Side-chain replacements in a minibinder against bacterioferritin BfrA

The target was BfrA, an iron-storage bacterioferritin from Mycobacterium tuberculosis, and the starting design was a 90-residue minibinder. Every structure and outcome described here was computed, and none was measured.

Target sequence: MQGDPDVLRLLNEQLTSELTAINQYFLHSKMQDNWGFTELAAHTRAESFDEMRHAEEITDRILLLDGLPNYQRIGSLRIGQTLREQFEADLAIEYDVLNRLKPGIVMCREKQDTTSAVLLEKIVADEEEHIDYLETQLELMDKLGEELYSAQCVSRPPT

Starting design: GAAERAARIARGWKTFHHVARLVVKNGRRARDRAREEHGDNEPIIQAIIRKFDRAFVALQQHVDDLLANGQNVEREDLLNFLRARGVMPQ

Predicted starting complex, target first:
Amino acid sequence: MQGDPDVLRLLNEQLTSELTAINQYFLHSKMQDNWGFTELAAHTRAESFDEMRHAEEITDRILLLDGLPNYQRIGSLRIGQTLREQFEADLAIEYDVLNRLKPGIVMCREKQDTTSAVLLEKIVADEEEHIDYLETQLELMDKLGEELYSAQCVSRPPT
Amino acid sequence: GAAERAARIARGWKTFHHVARLVVKNGRRARDRAREEHGDNEPIIQAIIRKFDRAFVALQQHVDDLLANGQNVEREDLLNFLRARGVMPQ
């Protein structure tokens, strides 16, 4: 079926954010694991896979609407060199996504594209949970200091 | 022995970390609710910040004291500790 051009543009803009997030979160997870923050790294890796599922659903929707999913545009990665920088960089992506999707969902419904609106609402709910997680980690880091916060994230290696 | 003591200490601080997240979340929720009811009333907002900051510091000290006395850190004990300070739902 032929999709609305504005809806297809929105879906492709979100796809760009998803592809950016997949790579950024995955690299951050590997850096966290390399630093010994195994429990934290597992959570960050799971967030990257959540973005991969979002990219898959958006891609399928664009194809159903006779659009072309744009995989040639990926945003610049912001690779944090500390946990704080990584959380801040990841949080910045999440805020940008909410700022795009909330009005975009209204536009989808104005165009009578109910299924795209429902998909994007599910994505917004997932991203709000990720935002809550990241804000909590940053606030904990503020209260504990980075050194003590990091110590609480370390899994003990087997001996 | 020393390995058992180190494991108990590590588990204690892990439990602290999980419970401390609740203090942070509840403090944010309380500030948001206060803004809905009273706007950006700075004295009300600052009182909430101080209440939750004091509870956070007290929780950290409580865990430190338990571990210094060779005791285990139990999640429900920490929750009750926070309930007594009015920063957790009943």

The binder laid its first helix across a largely helical face of the target. Binder Phe16, His17, Arg21 and Val24, with Phe56 from the second helix, covered a patch that included target Thr136, Leu140, Leu144 and Gln152. Around it, binder Lys25, Arg28 and Arg31 formed salt bridges with an acidic stretch at target Asp132 and Glu139. Binder Lys14 paired with target Glu39, and binder Asp53 with target Lys143. Each step was compared with the reference, meaning the best design up to that point.

Step 1 was K14S, in the first helix, where the lysine had paired with target Glu39. The modelled interaction was about unchanged, and the reference stayed. Ser14 lay against target Ser155 and hydrogen bonded to the backbone of Arg156, and these loop contacts may have offset the lost salt bridge.

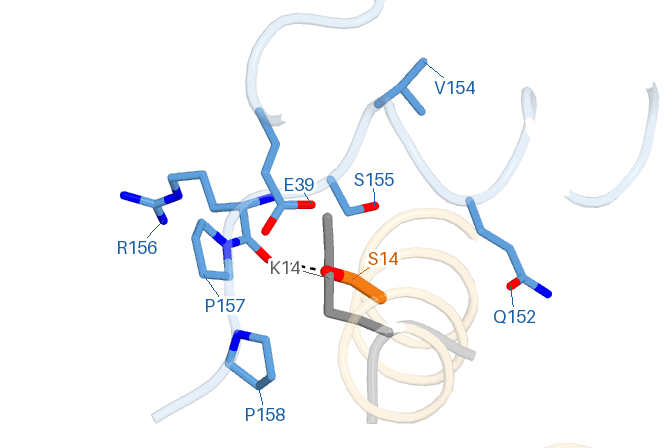
K14S near target Glu39, Ser155 and Arg156, with the old side chain in gray, the new one in orange and target residues in blue. Only one of the repeated predictions is pictured each time, with dashes for its possible hydrogen bonds; the text follows the consensus of the predictions, so the two can differ.

Step 2, R31N, replaced a first-helix arginine that formed a salt bridge with target Glu139. It was computed to be unfavorable and was dropped. The binder could no longer be placed reliably, probably because the short, neutral asparagine could not stand in for that charge pair.

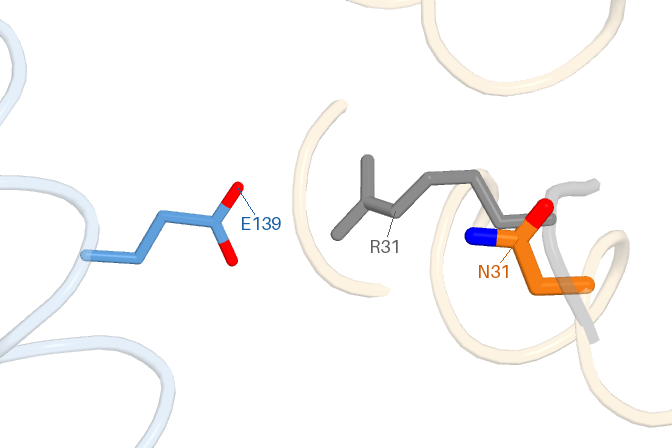
R31N with target Glu139.

Step 3 combined K25R and D32R in the first helix. Lys25 had paired with target Asp132 and rested on Thr136, while binder Asp32 had no consistent partner. The modelled interaction got much stronger, and this design became the reference. Arg25 kept only the Thr136 contact, and Arg32 now made the salt bridge to Asp132. Exchanging a negative charge for a positive one beside an acidic surface plausibly helped, but neither replacement was tested alone.

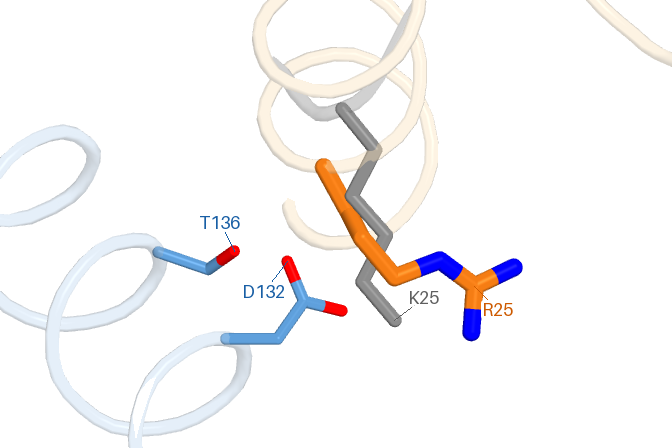
K25R with target Asp132 and Thr136.

Step 4 was K14Q. In the current reference, Lys14 lay against target Gln152 and hydrogen bonded to the backbones of Gln152 and Ser155. The variant was superior by the score and was carried forward. Gln14 bonded to the backbone of target Val154, and binder Phe16 gained contact with Gln152. A neutral amide may suit this exposed backbone, though the contacts did not clearly explain the gain.

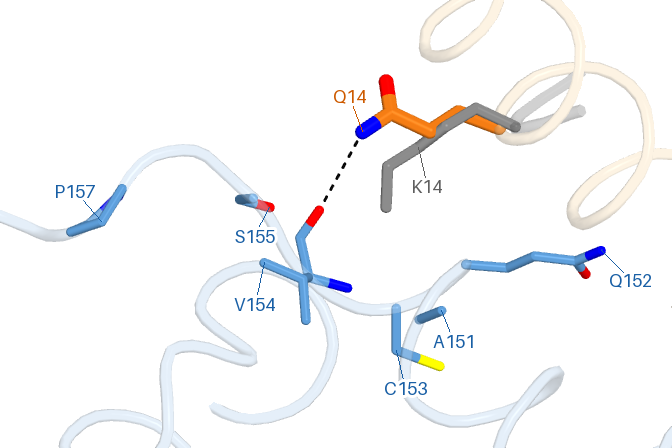
K14Q with target Gln152, Val154 and Ser155.

Step 5, D53W, changed the second-helix aspartate that paired with target Lys143. The result was far inferior by the score, and Asp53 stayed. No dependable binding pose emerged. Tryptophan removed the charge that complemented the lysine, and its bulk may have added to the cost.

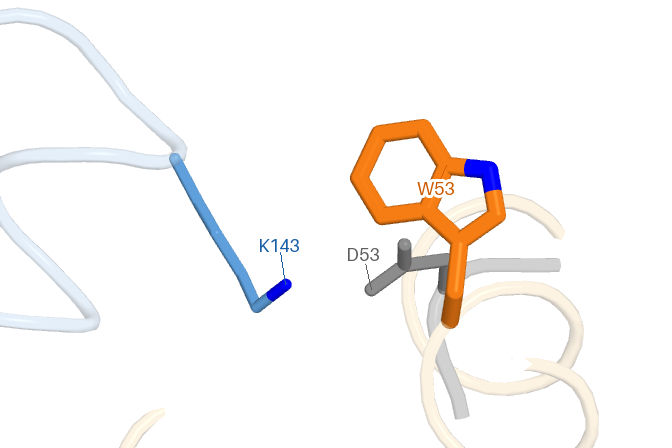
D53W with target Lys143.

Step 6 was H17F. His17, in the first helix, sat against target Leu140, Tyr149 and Gln152 and hydrogen bonded to Gln152. The modelled interaction got weaker, so histidine was retained. Phenylalanine touched the same residues but could not make the hydrogen bond, and neighboring contacts shifted. The site seemed to prefer a ring with some polarity.

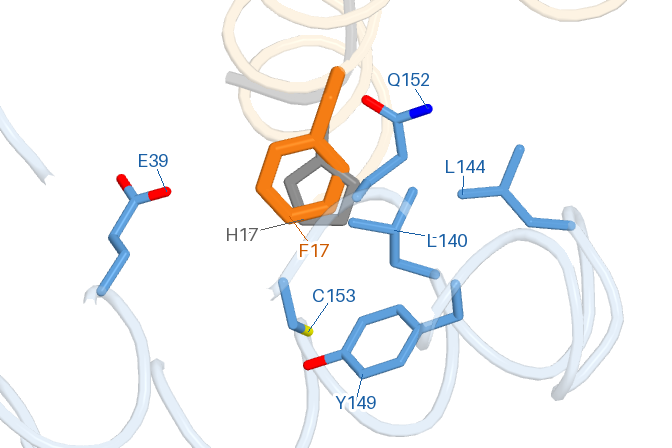
H17F with target Leu140, Tyr149 and Gln152.

Step 7 joined H18D with N80D. His18, in the first helix, had hydrogen bonded to target Glu39, whereas Asn80, in the third, made no lasting contact. The pair was computed to be neutral and was not kept. Asp18 put a like charge near Glu39, Asp80 stayed unengaged, and binder Gln14 gained a hydrogen bond to target Arg156. Any repulsion was apparently small or balanced elsewhere.

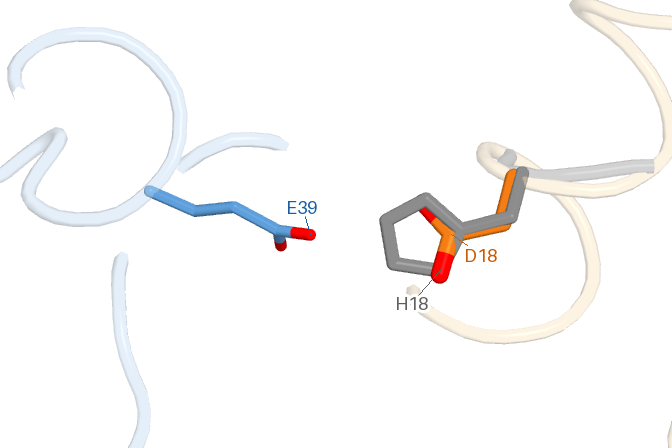
H18D with target Glu39.

Step 8, Q14R, replaced the glutamine bonded to the backbone of target Val154. The variant was level with the reference by the score, and Gln14 remained. Arginine preserved that bond and also leaned on target Ser155, suggesting that another long hydrogen-bond donor could do the same job.

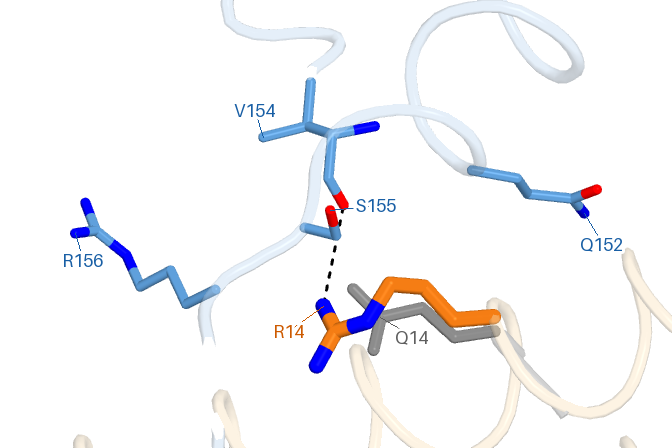
Q14R with target Val154 and Ser155.

Step 9 was W13R, at a first-helix tryptophan that only grazed target Gln152. It was computed to be unfavorable and was set aside. Arginine made equally slight contact, but binder Phe16 lost its hold on Gln152, and binder His17 on target Leu140. The tryptophan may have helped to position these neighbors, and a new salt bridge from binder Arg29 to target Glu129 did not make up the difference.

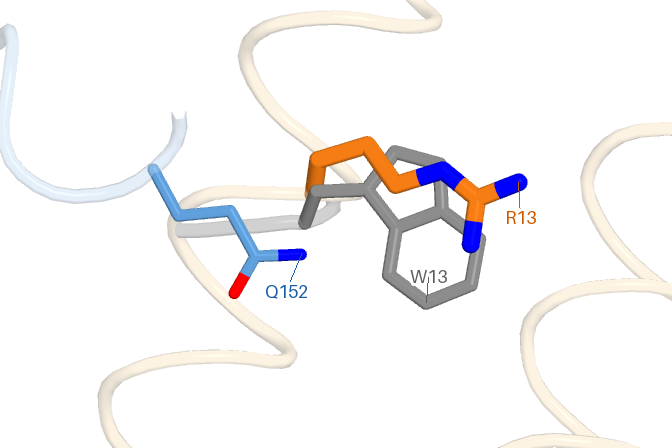
W13R with target Gln152.

Step 10, A20I, enlarged a first-helix alanine lying just within reach of target Leu140. The modelled interaction got much weaker, and the reference was unchanged. Isoleucine gained no real packing on Leu140, while binder Phe16 came away from target Leu144 and Gln152. The branched side chain probably kept the helix from seating closely.

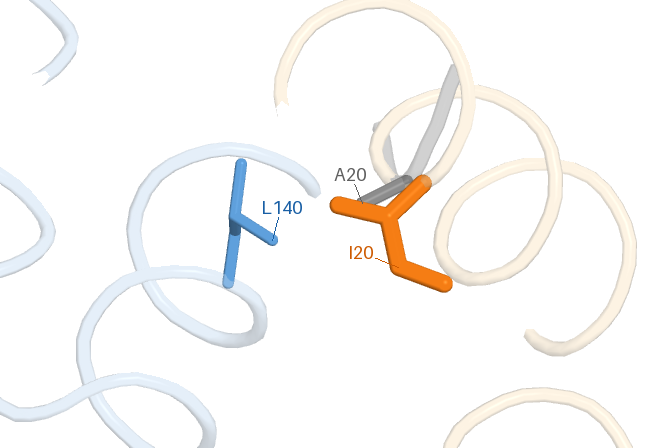
A20I with target Leu140.

Step 11 returned to the binder's partner for target Lys143 with D53I. This was computed to be strongly unfavorable and was discarded. The binder adopted a different pose, with Ile53 against target Met52. That contact belonged to another arrangement altogether, which suggested that the salt bridge had helped to hold the original one.

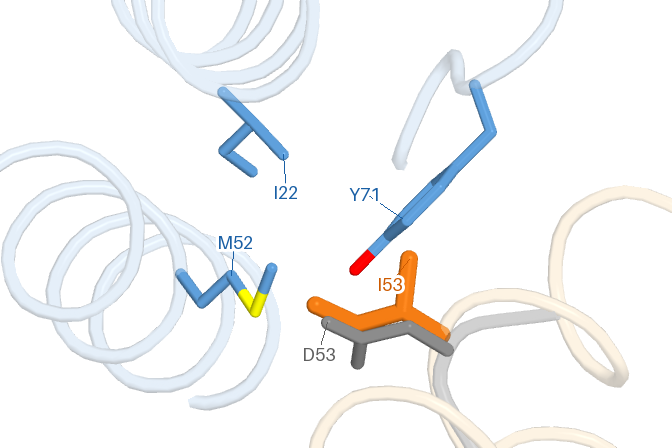
D53I with target Ile22, Met52 and Tyr71, the old binder overlaid on the new pose.

Step 12, D53R, reversed the charge of the same aspartate opposite target Lys143. The variant was inferior by the score and was not kept. Arg53 found no stable partner, and binder His17 traded target Leu140 for Cys153. Aromatic, aliphatic and basic replacements had all lost ground here, pointing to the negative charge as the useful feature.

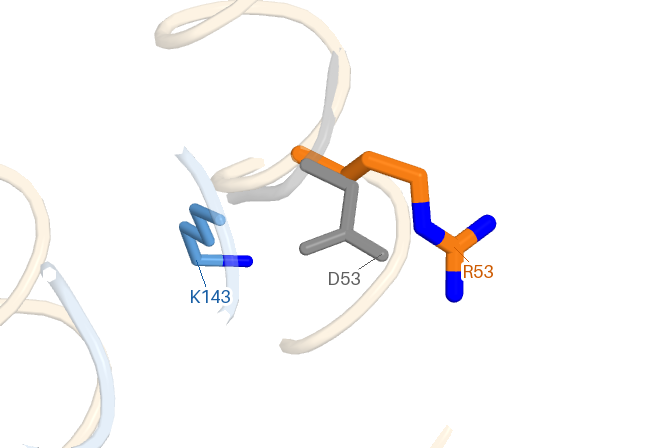
D53R with target Lys143.

Step 13 was V24M. Val24, in the first helix, nestled among target Thr136, Glu139, Leu140 and Lys143. The modelled interaction became far weaker, so valine stayed. The prediction gave no trustworthy placement for the binder, and the likely reason was that methionine was too long for a space that valine filled snugly.

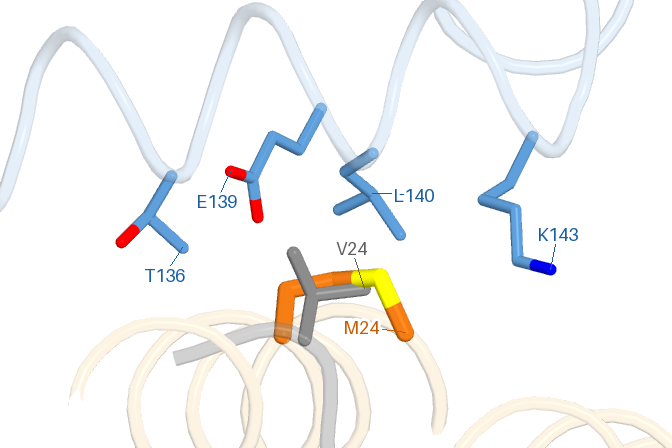
V24M with target Thr136, Glu139, Leu140 and Lys143.

Step 14, R21F, replaced a first-helix arginine that by now only brushed target Tyr133, Thr136, Gln137 and Leu140. The variant was far superior by the score and became the reference. Phe21 packed against Tyr133, Thr136 and Gln137, and binder His17 added contact with target Cys153. A rigid aromatic ring probably covered this surface better than a flexible, charged chain that is costly to bury.

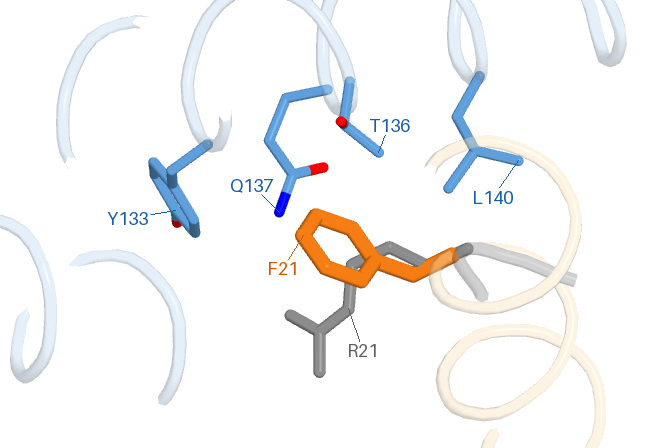
R21F with target Tyr133, Thr136, Gln137 and Leu140.

Step 15 was R32Y, at the arginine paired with target Asp132. The modelled interaction held about steady, and Arg32 was retained. Tyrosine made no persistent contact, although packing appeared elsewhere, including binder Phe21 on target Leu140. This salt bridge therefore looked dispensable, and the gain in step 3 may have owed more to removing Asp32 or to K25R.

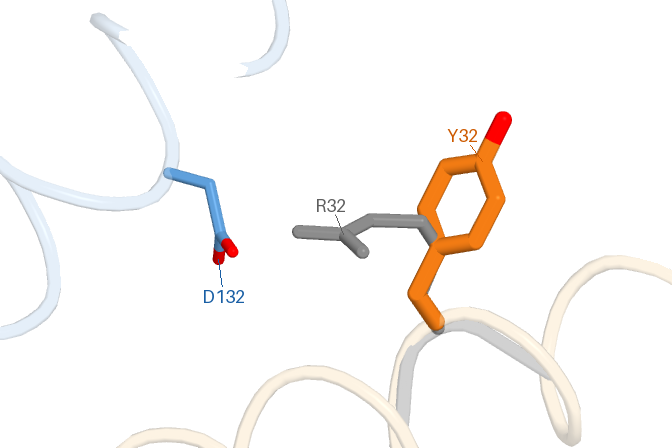
R32Y with target Asp132.

Step 16, H17A, removed the ring that contacted target Leu140, Tyr149, Gln152 and Cys153 and hydrogen bonded to Gln152. It was computed to be highly unfavorable and was dropped. Alanine scarcely reached Leu140 and Gln152, and binder Phe16 lost target Leu144. Taken with the smaller penalty for phenylalanine, this suggested that both the ring's packing and its hydrogen bond contributed.

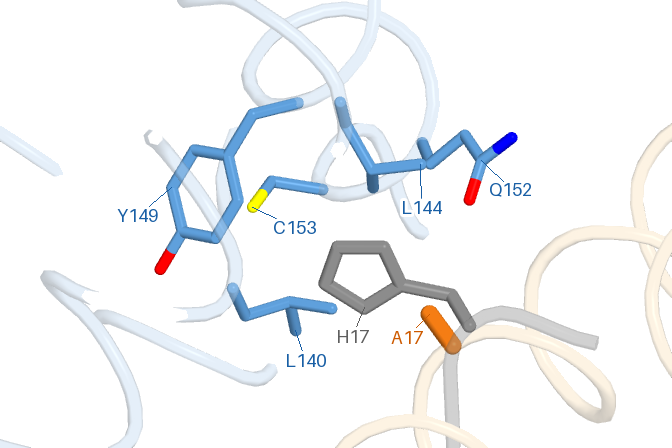
H17A with target Leu140, Tyr149, Gln152 and Cys153.

Step 17 was Q14Y, again at the glutamine bonded to the backbone of target Val154. It was computed to be about neutral, and the reference stood. Tyrosine gave up that bond, made one to target Glu39 and spread over the target loop from Ser155 to Pro157. Broader contact at this edge seemed only to substitute for what was lost.

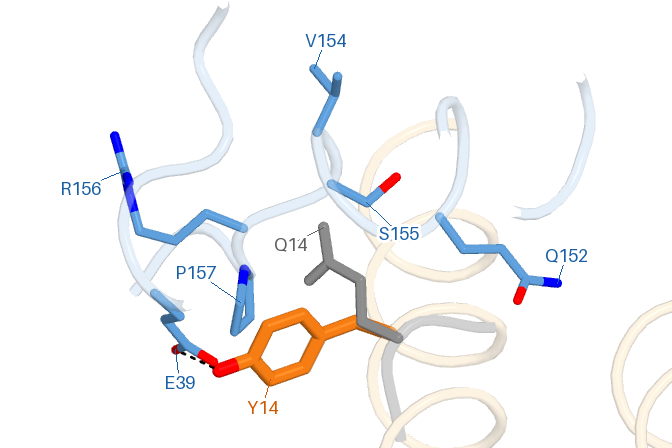
Q14Y with target Glu39, Val154, Ser155, Arg156 and Pro157.

Step 18, A20G, took the methyl group from the alanine that lightly touched target Leu140. The variant was comparable by the score, and Ala20 stayed. Glycine likewise only skimmed Leu140, while binder Phe21 gained packing on it. Set beside the isoleucine result, this implied that the position mainly needed to be small.

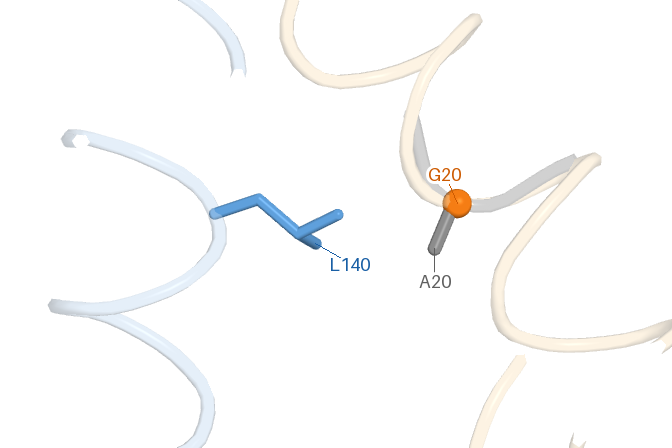
A20G with target Leu140.

The best design overall was the reference from step 14, carrying K14Q, R21F, K25R and D32R. It was far superior to the starting design by the score, and its interface was predicted with confidence.

Final design: GAAERAARIARGWQTFHHVAFLVVRNGRRARRRAREEHGDNEPIIQAIIRKFDRAFVALQQHVDDLLANGQNVEREDLLNFLRARGVMPQ

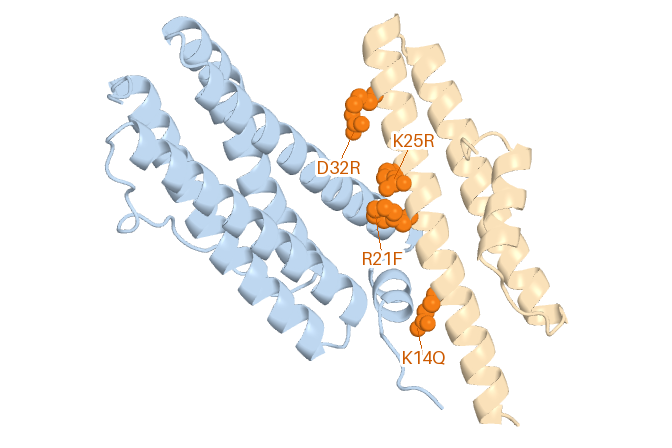
The whole final complex, with the target in pale blue, the binder in pale orange and the side chains that differ from the start as orange spheres.

For this target, the predictions favor a closely seated helix with a well-fitted center. That means phenylalanine at binder position 21 against target Tyr133, Thr136 and Gln137, a compact valine at 24, and a histidine at 17 that both packs and hydrogen bonds to target Gln152. Position 20 is best kept as small as alanine or glycine, and tryptophan is preferred to arginine at 13. Binder Phe16 and Phe56 cover target Leu144, and binder Arg28 pairs with target Asp132 and Glu135, though these positions were never varied.

Around that center, the predictions favor complementary charge: binder Asp53 opposite target Lys143, binder Arg31 opposite target Glu139, and probably a non-acidic residue at binder position 32. Position 14 accepts several side chains able to hydrogen bond, with glutamine ahead of lysine and about equal to arginine or tyrosine. The changes to avoid, all predicted to weaken binding, are added bulk at 20 or 24, loss of the ring or its polarity at 17, and removal of the salt bridges at 31 and 53.